The starting design is a 119-residue nanobody (VHH) that sits against a mostly helical patch of a bacterial EthD domain-containing protein. Every structure and effect described here comes from a computed assessment of the interface, not from measurement.

Target sequence: MAKMLVIYKTPADPAAFDRHYFDVHIPLAKKLPGLRRYDVSRRPIVKLSAGEMPYLVGTLYFDSLDDIRAAFASEVGVACAADRRILAPGDDDLTMLLFDADEV

Starting nanobody: EVQLVESGGGVVQPGGSLRLSCAASGFIYGPNAMYWYRQAAGIERELIASINMFGFTYYVDSVKGRFTISRDNSENTMYLQMNSLRAEDTGLYYCAAAEVPTGRIRRYWGQGTLVTVSS

The two are predicted to dock like this:
């Protein structure tokens, strides 16, 4: 199993972010080839360590890291990357991580 | 002005190989993704492979394991290595690119290069 973890910082306009994320971004991202599951953090996020408080955490689940790479390269993946710039215009506005994961 | 110029098409026997090239120019930051599409006679143009700015690749099932897309980052040139060619691979092959500077997708198309696989 593999995951794409997307951690958004607090946007300039949280209400506009939420409308766009739920009304536009999620429906688009659900079309990603190979996507198995997609969940989104509910507020409040409970942070138990130091560092910046995330605004929203999205987790997308795939069978493998190669499947995430293929989805990212697909036409839908390019559309998601474009749409992400509406949500988080700067590269510093979010963290995106791709990894294989084992159940331990 | 963005320009995409394909080359490398030709006639080849079944089981043969061809390498297609797409030279791209006119992007400010380089394309977010580049694509190969194929159009057989009487059929809509279909995506067959893509590669993005991170080097991640996507293939449709019909070409997986036979075709390899690659990109020369320094030259903005994309390649398609086509091995184990079949008669059904015959068609016009288009290079395409997507640029995403402002949250909108801008797409560009080449003129196409013809690939014929026949005995």

Residues are numbered sequentially along each chain, not by an antibody scheme. The binder's CDR2 covers one end of the patch: Phe56 lies against target Arg69, Phe72 and Leu98, Phe54 against Phe72, and Tyr58 against Ala70, Ala73 and Ser74. Target Ala73 also meets binder Asn52, and its backbone forms a hydrogen bond with binder Ser50.

In the middle, target Glu75 accepts a hydrogen bond from framework Tyr37 and is flanked by framework Leu47 and CDR1 Tyr35. At the other end, CDR3 rests on a helix, with Val100 on target Ala82 and Ile105 on target Val78, Ala79 and Ala82. This design is the current lead as the trials begin.

## Trial 1: Asn52Ile + Phe56Asp

Predicted affinity decreases with Asn52Ile + Phe56Asp. The variant cannot be placed reliably, so its contacts are unknown. Aspartate might seem a partner for target Arg69, but it removes the ring that also covers nonpolar Phe72 and Leu98. That likely cost cannot be separated from the change at binder position 52, beside target Ala73.

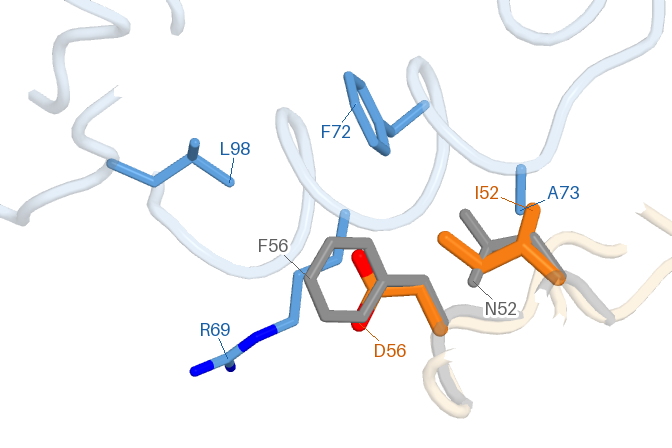
Asn52Ile + Phe56Asp laid onto the earlier pose, with old side chains in gray, new ones in orange, and target Arg69, Phe72, Ala73 and Leu98 in blue. These views use one predicted model apiece and draw its polar contacts as dashes; only those that persist from model to model count as bonds in the text.

## Trial 2: Ser50Tyr + Val100Ile

Ser50Tyr + Val100Ile underperforms the starting design in silico and yields no dependable arrangement. Tyrosine is probably too long to reproduce the serine's hydrogen bond to the backbone of target Ala73. Isoleucine is a milder change beside target Ala82, but this pairing isolates neither substitution.

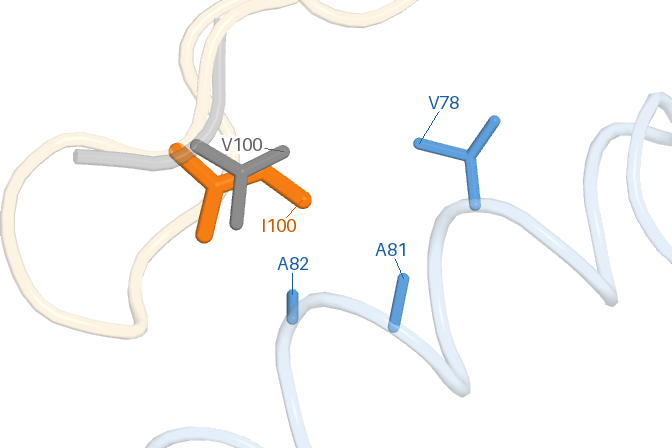
Val100Ile laid onto the earlier pose, with target Val78, Ala81 and Ala82.

## Trial 3: Phe56Tyr

The predicted effect of Phe56Tyr is negative. The substitution adds only a hydroxyl to the ring that meets target Arg69, Phe72 and Leu98. Burying a polar group without a partner is costly and may be the problem here, although the variant's placement is too uncertain to confirm it.

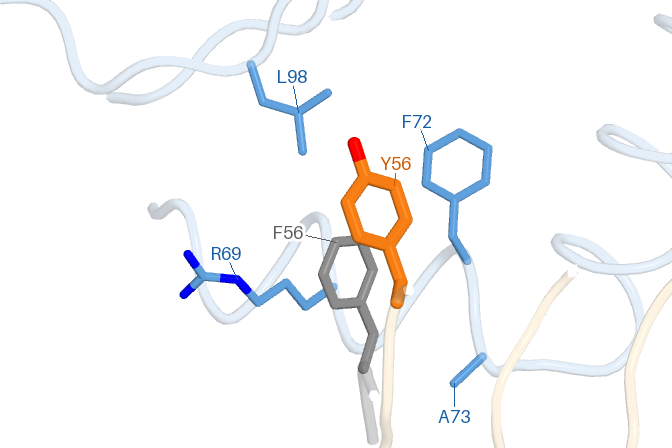
Phe56Tyr beside target Arg69, Phe72, Ala73 and Leu98.

## Trial 4: Phe56Trp + Val100Pro

With Phe56Trp + Val100Pro, predicted affinity decreases, and no clear binding geometry emerges. Tryptophan enlarges the ring facing target Phe72 and Leu98, while proline constrains the CDR3 backbone next to target Ala82. Either change could disturb the fit.

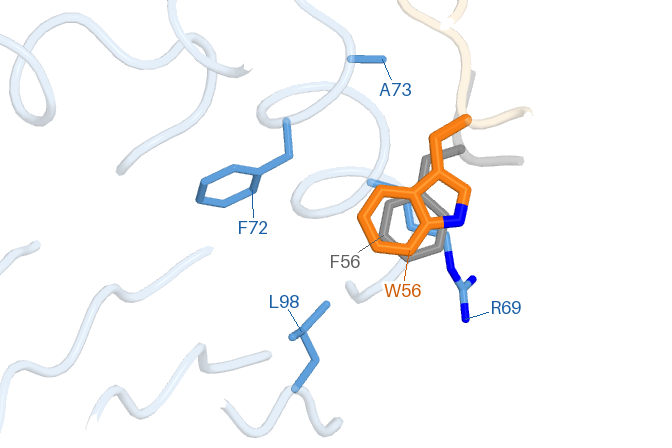
Phe56Trp with target Arg69, Phe72, Ala73 and Leu98.

## Trial 5: Tyr35Val + Phe56Tyr

Tyr35Val + Phe56Tyr has a negative predicted effect, and the complex is poorly defined. Valine may be too short to reach target Glu75 as Tyr35 does. However, Phe56Tyr is already unfavorable alone, so the result says little about binder position 35.

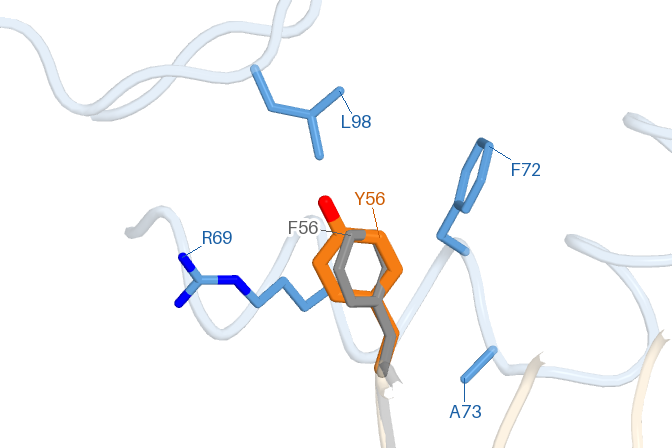
Phe56Tyr laid onto the earlier pose, near target Arg69, Phe72, Ala73 and Leu98.

## Trial 6: Ser50Ile

Ser50Ile underperforms in silico, with no trustworthy placement on the target. Isoleucine adds branched bulk and lacks the hydroxyl that bonds to the backbone of target Ala73. This suggests that the position needs a small polar side chain, which also fits the tyrosine variant in trial 2.

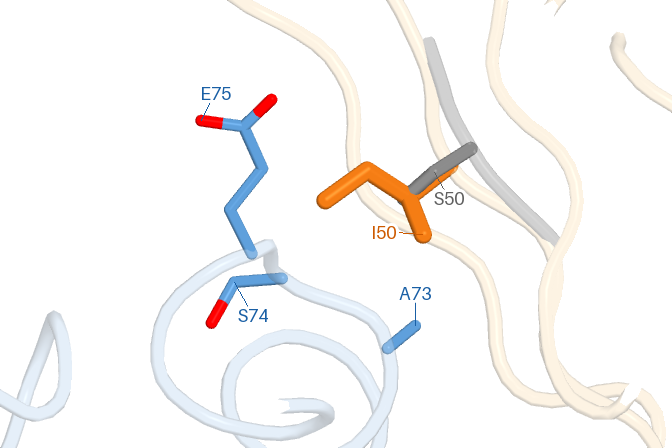
Ser50Ile laid onto the earlier pose, with target Ala73, Ser74 and Glu75.

## Trial 7: Gly103Asp

Gly103Asp decreases predicted affinity. The original CDR3 glycine only grazes target Ala82 and Ile86, and the variant's contacts cannot be assigned. A carboxylate may be poorly suited to these nonpolar neighbors, or the loop may need glycine's small size and flexibility.

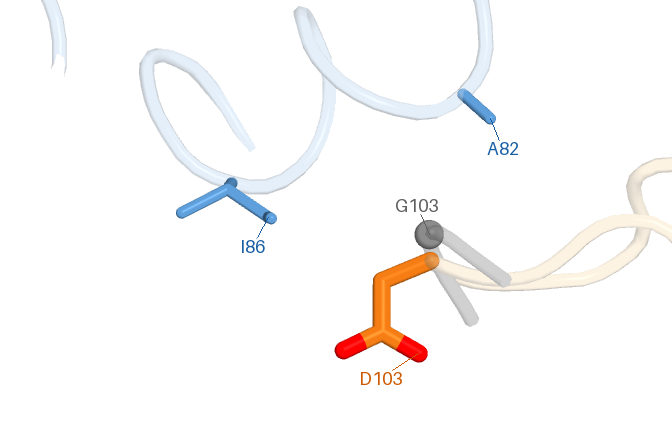
Gly103Asp near target Ala82 and Ile86.

## Trial 8: Phe54Ile

For Phe54Ile, the predicted effect is negative. Binder Phe54 originally leans against target Phe72, whereas the variant has no well-determined position. Isoleucine is also hydrophobic, so the reach or flat face of the ring may be what matters.

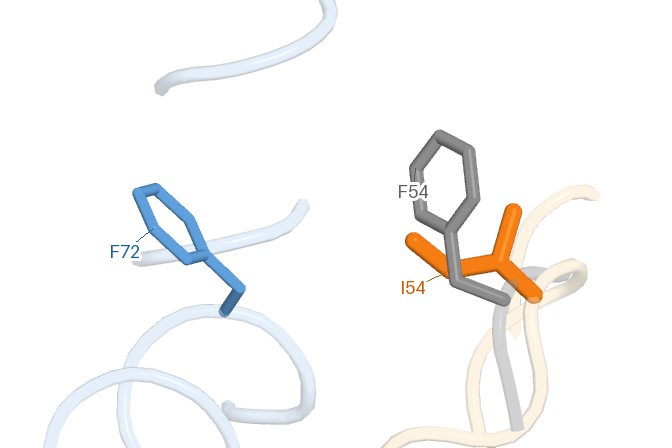
Phe54Ile next to target Phe72.

## Trial 9: Thr57Tyr

Predicted affinity is essentially unchanged by Thr57Tyr. Both side chains make only glancing contact with target Arg69, Ala70 and Ala73, so the larger one appears to add no useful surface. The substitution is not kept, and the starting design remains the current lead.

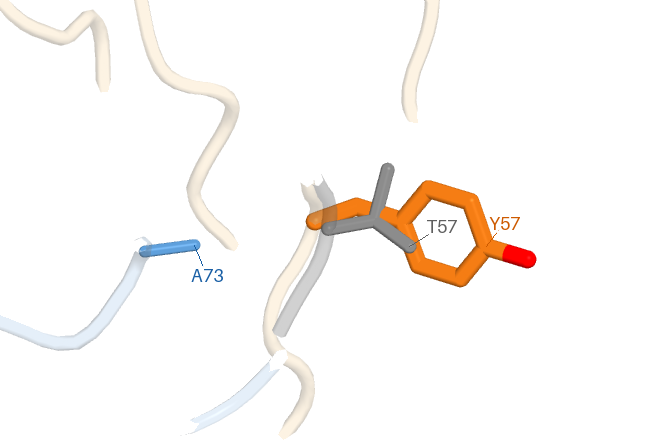
Thr57Tyr near target Ala73.

## Trial 10: Asn32Tyr

Predicted affinity increases with Asn32Tyr. The CDR1 asparagine has no consistent contact, but tyrosine reaches target Val78 and Ala81, plausibly covering nonpolar helix surface that was left open.

CDR3 gains contacts as well. The backbone of binder Val100 now forms a hydrogen bond with target Arg85, and binder Thr102 settles against target Arg85 and Ile86. Part of the benefit may therefore come from better seating of that loop. Asn32Tyr is carried forward.

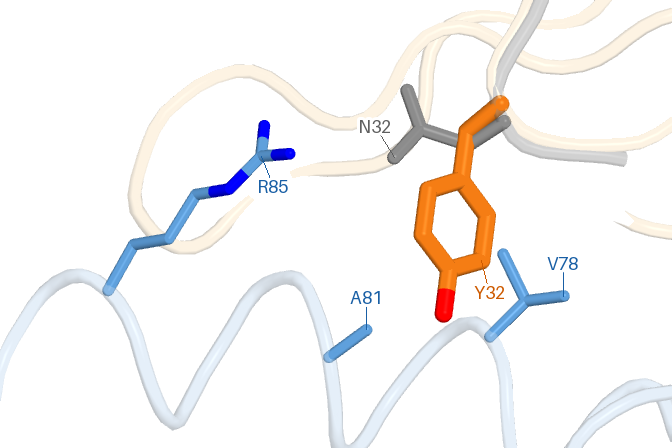
Asn32Tyr with target Val78, Ala81 and Arg85.

## Trial 11: Val100Ile

Val100Ile outperforms the current lead in silico. Valine rests on target Ala82, whereas isoleucine spans Ala81, Ala82 and Arg85 and keeps the backbone hydrogen bond to Arg85. Its extra carbon probably fills space above the small alanines.

The same substitution was part of the unfavorable pair in trial 2. That points toward Ser50Tyr as the earlier problem, although Tyr32 was also absent then. The current lead now carries Asn32Tyr + Val100Ile.

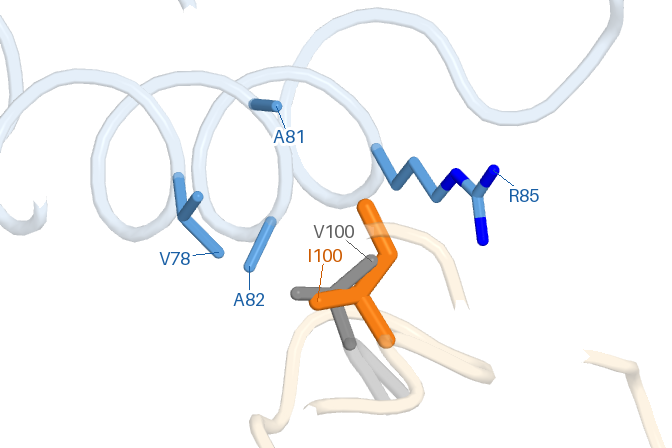
Val100Ile with target Val78, Ala81, Ala82 and Arg85.

## Trial 12: Tyr32Glu + Tyr58Gly

Predicted affinity decreases sharply with Tyr32Glu + Tyr58Gly, and the binder can no longer be positioned with confidence. Glutamate puts a charge where a ring covered target Val78 and Ala81. Glycine removes the side chain that lay across target Ala70, Ala73 and Ser74. Losing aromatic cover in separate regions could explain the size of the drop, but each substitution's share is unknown.

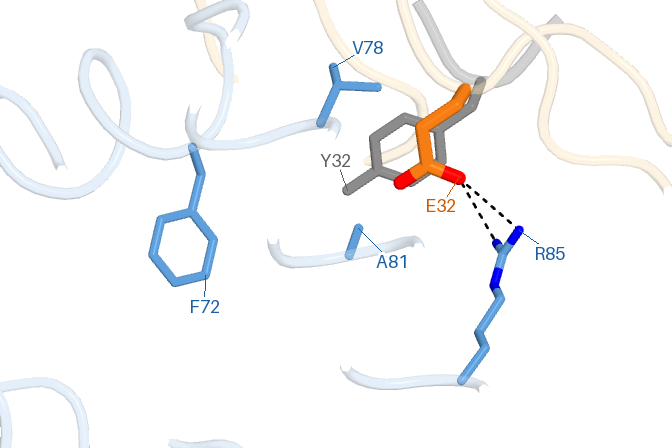
Tyr32Glu with target Phe72, Val78, Ala81 and Arg85.

## Trial 13: Gly103Ile

The predicted effect of Gly103Ile is negative. Glycine only brushes target Ala82, Arg85 and Ile86, while isoleucine makes fuller contact with Arg85 and Ile86. These contacts do not explain the loss. One possibility is that a branched residue strains a loop shape that glycine adopts easily.

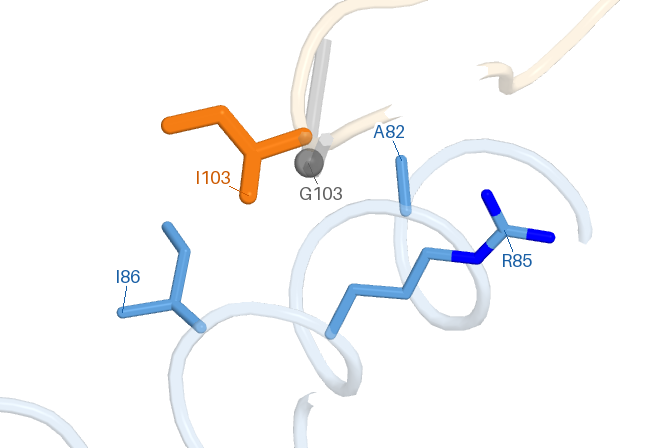
Gly103Ile beside target Ala82, Arg85 and Ile86.

## Trial 14: Gly103Leu

Gly103Leu underperforms the current lead by a wide margin in silico. Leucine retains only a faint contact with target Ile86 and loses those with Ala82 and Arg85. Since aspartate, isoleucine and leucine are all unfavorable here, the likely requirement is glycine's compactness or backbone freedom. Gly103 stays.

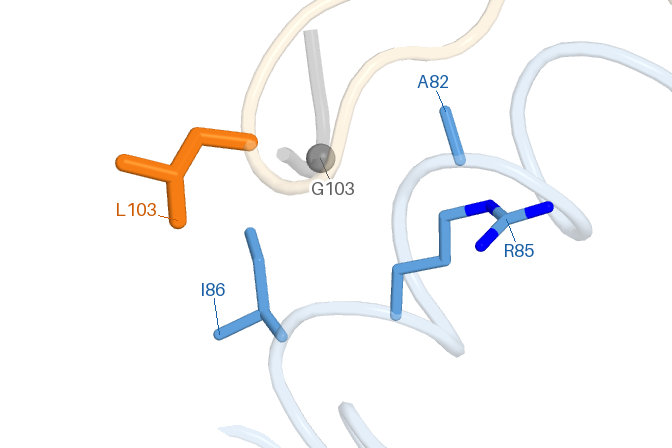
Gly103Leu with target Ala82, Arg85 and Ile86.

## Trial 15: Phe56Trp + Arg104Gly

The predicted effect of Phe56Trp + Arg104Gly is about neutral. Tryptophan covers target Arg69, Phe72 and Leu98 as phenylalanine does, and binder position 104 stays in marginal contact with target Ala82. Binder Asn52 picks up a contact with target Ala73, and binder Tyr58 one with target Pro33, without a net benefit.

Tryptophan thus seems acceptable in this setting, which casts suspicion on the proline in trial 4, though the backgrounds differ. Neither substitution is kept.

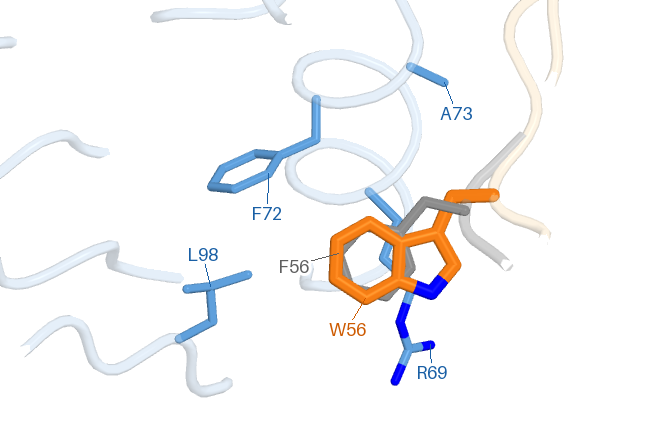
Phe56Trp beside target Arg69, Phe72, Ala73 and Leu98.

## Trial 16: Gly30Val + Met53Lys

Gly30Val + Met53Lys increases predicted affinity. Neither position makes a consistent contact with the target before or after, so direct contacts offer no explanation. Valine might stiffen CDR1, and lysine might suit an exposed CDR2 site, but these ideas are untested and neither substitution can be credited alone. Both are carried forward.

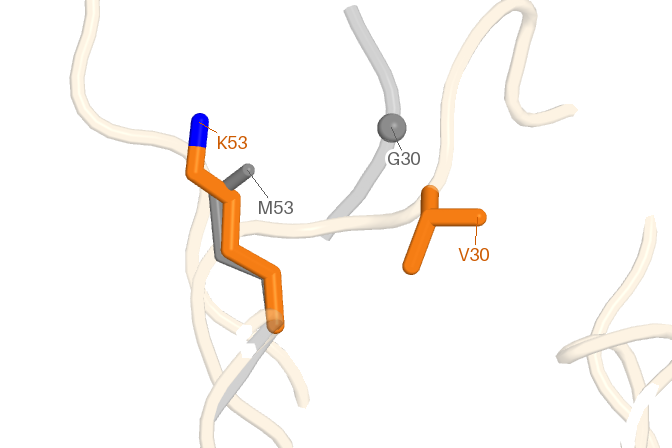
Gly30Val + Met53Lys, with no target residue close enough to be drawn.

## The resulting design

The best design carries Gly30Val + Asn32Tyr + Met53Lys + Val100Ile. It far outperforms the starting design in silico, and its interface is predicted with moderate confidence.

Final nanobody: EVQLVESGGGVVQPGGSLRLSCAASGFIYVPYAMYWYRQAAGIERELIASINKFGFTYYVDSVKGRFTISRDNSENTMYLQMNSLRAEDTGLYYCAAAEIPTGRIRRYWGQGTLVTVSS

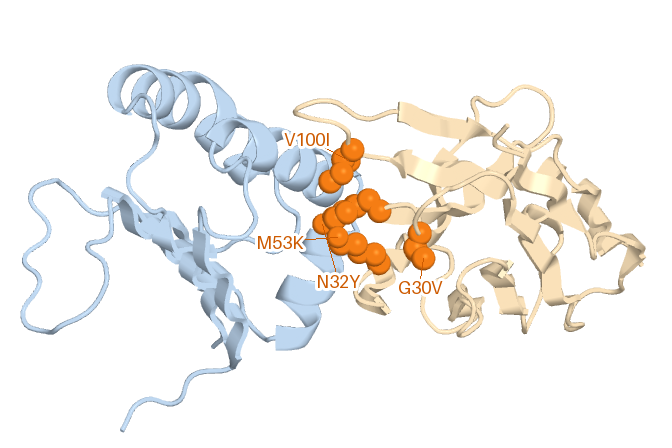
The whole final complex, with the target in pale blue, the binder in pale orange, and side chains that differ from the start as orange spheres.

## What the predictions favor

Along the target helix from Val78 to Arg85, the predictions favor close nonpolar cover. Binder Tyr32 supplies a ring over Val78 and Ala81, while Ile105 meets Val78 and Ala79. Binder Ile100 spans Ala81, Ala82 and Arg85, with its backbone hydrogen-bonded to Arg85. Binder position 103 is best left as glycine, which in the final model comes close enough for a backbone-to-backbone hydrogen bond with target Ala82.

On the CDR2 side, they favor aromatic residues: Phe56 against target Arg69, Phe72 and Leu98, and Tyr58 against target Pro33, Ala70, Ala73 and Ser74. Phenylalanine is also preferred to isoleucine at binder position 54, although it is not among the main final contacts. The polar anchors are the small Ser50, bonded to the backbone of target Ala73, and Tyr37, bonded to target Glu75 with Leu47 alongside. Tyr37, Leu47 and Ile105 are never varied, so their roles rest on modelled contacts alone.

The predictions argue against bulk at binder position 50, a hydroxyl on the ring at 56 and larger residues at 103. Less directly, from paired substitutions, they also disfavor trading interface rings for acidic or very small residues. They favor extending nonpolar contact at positions 32 and 100 while keeping Ser50 and Gly103 small.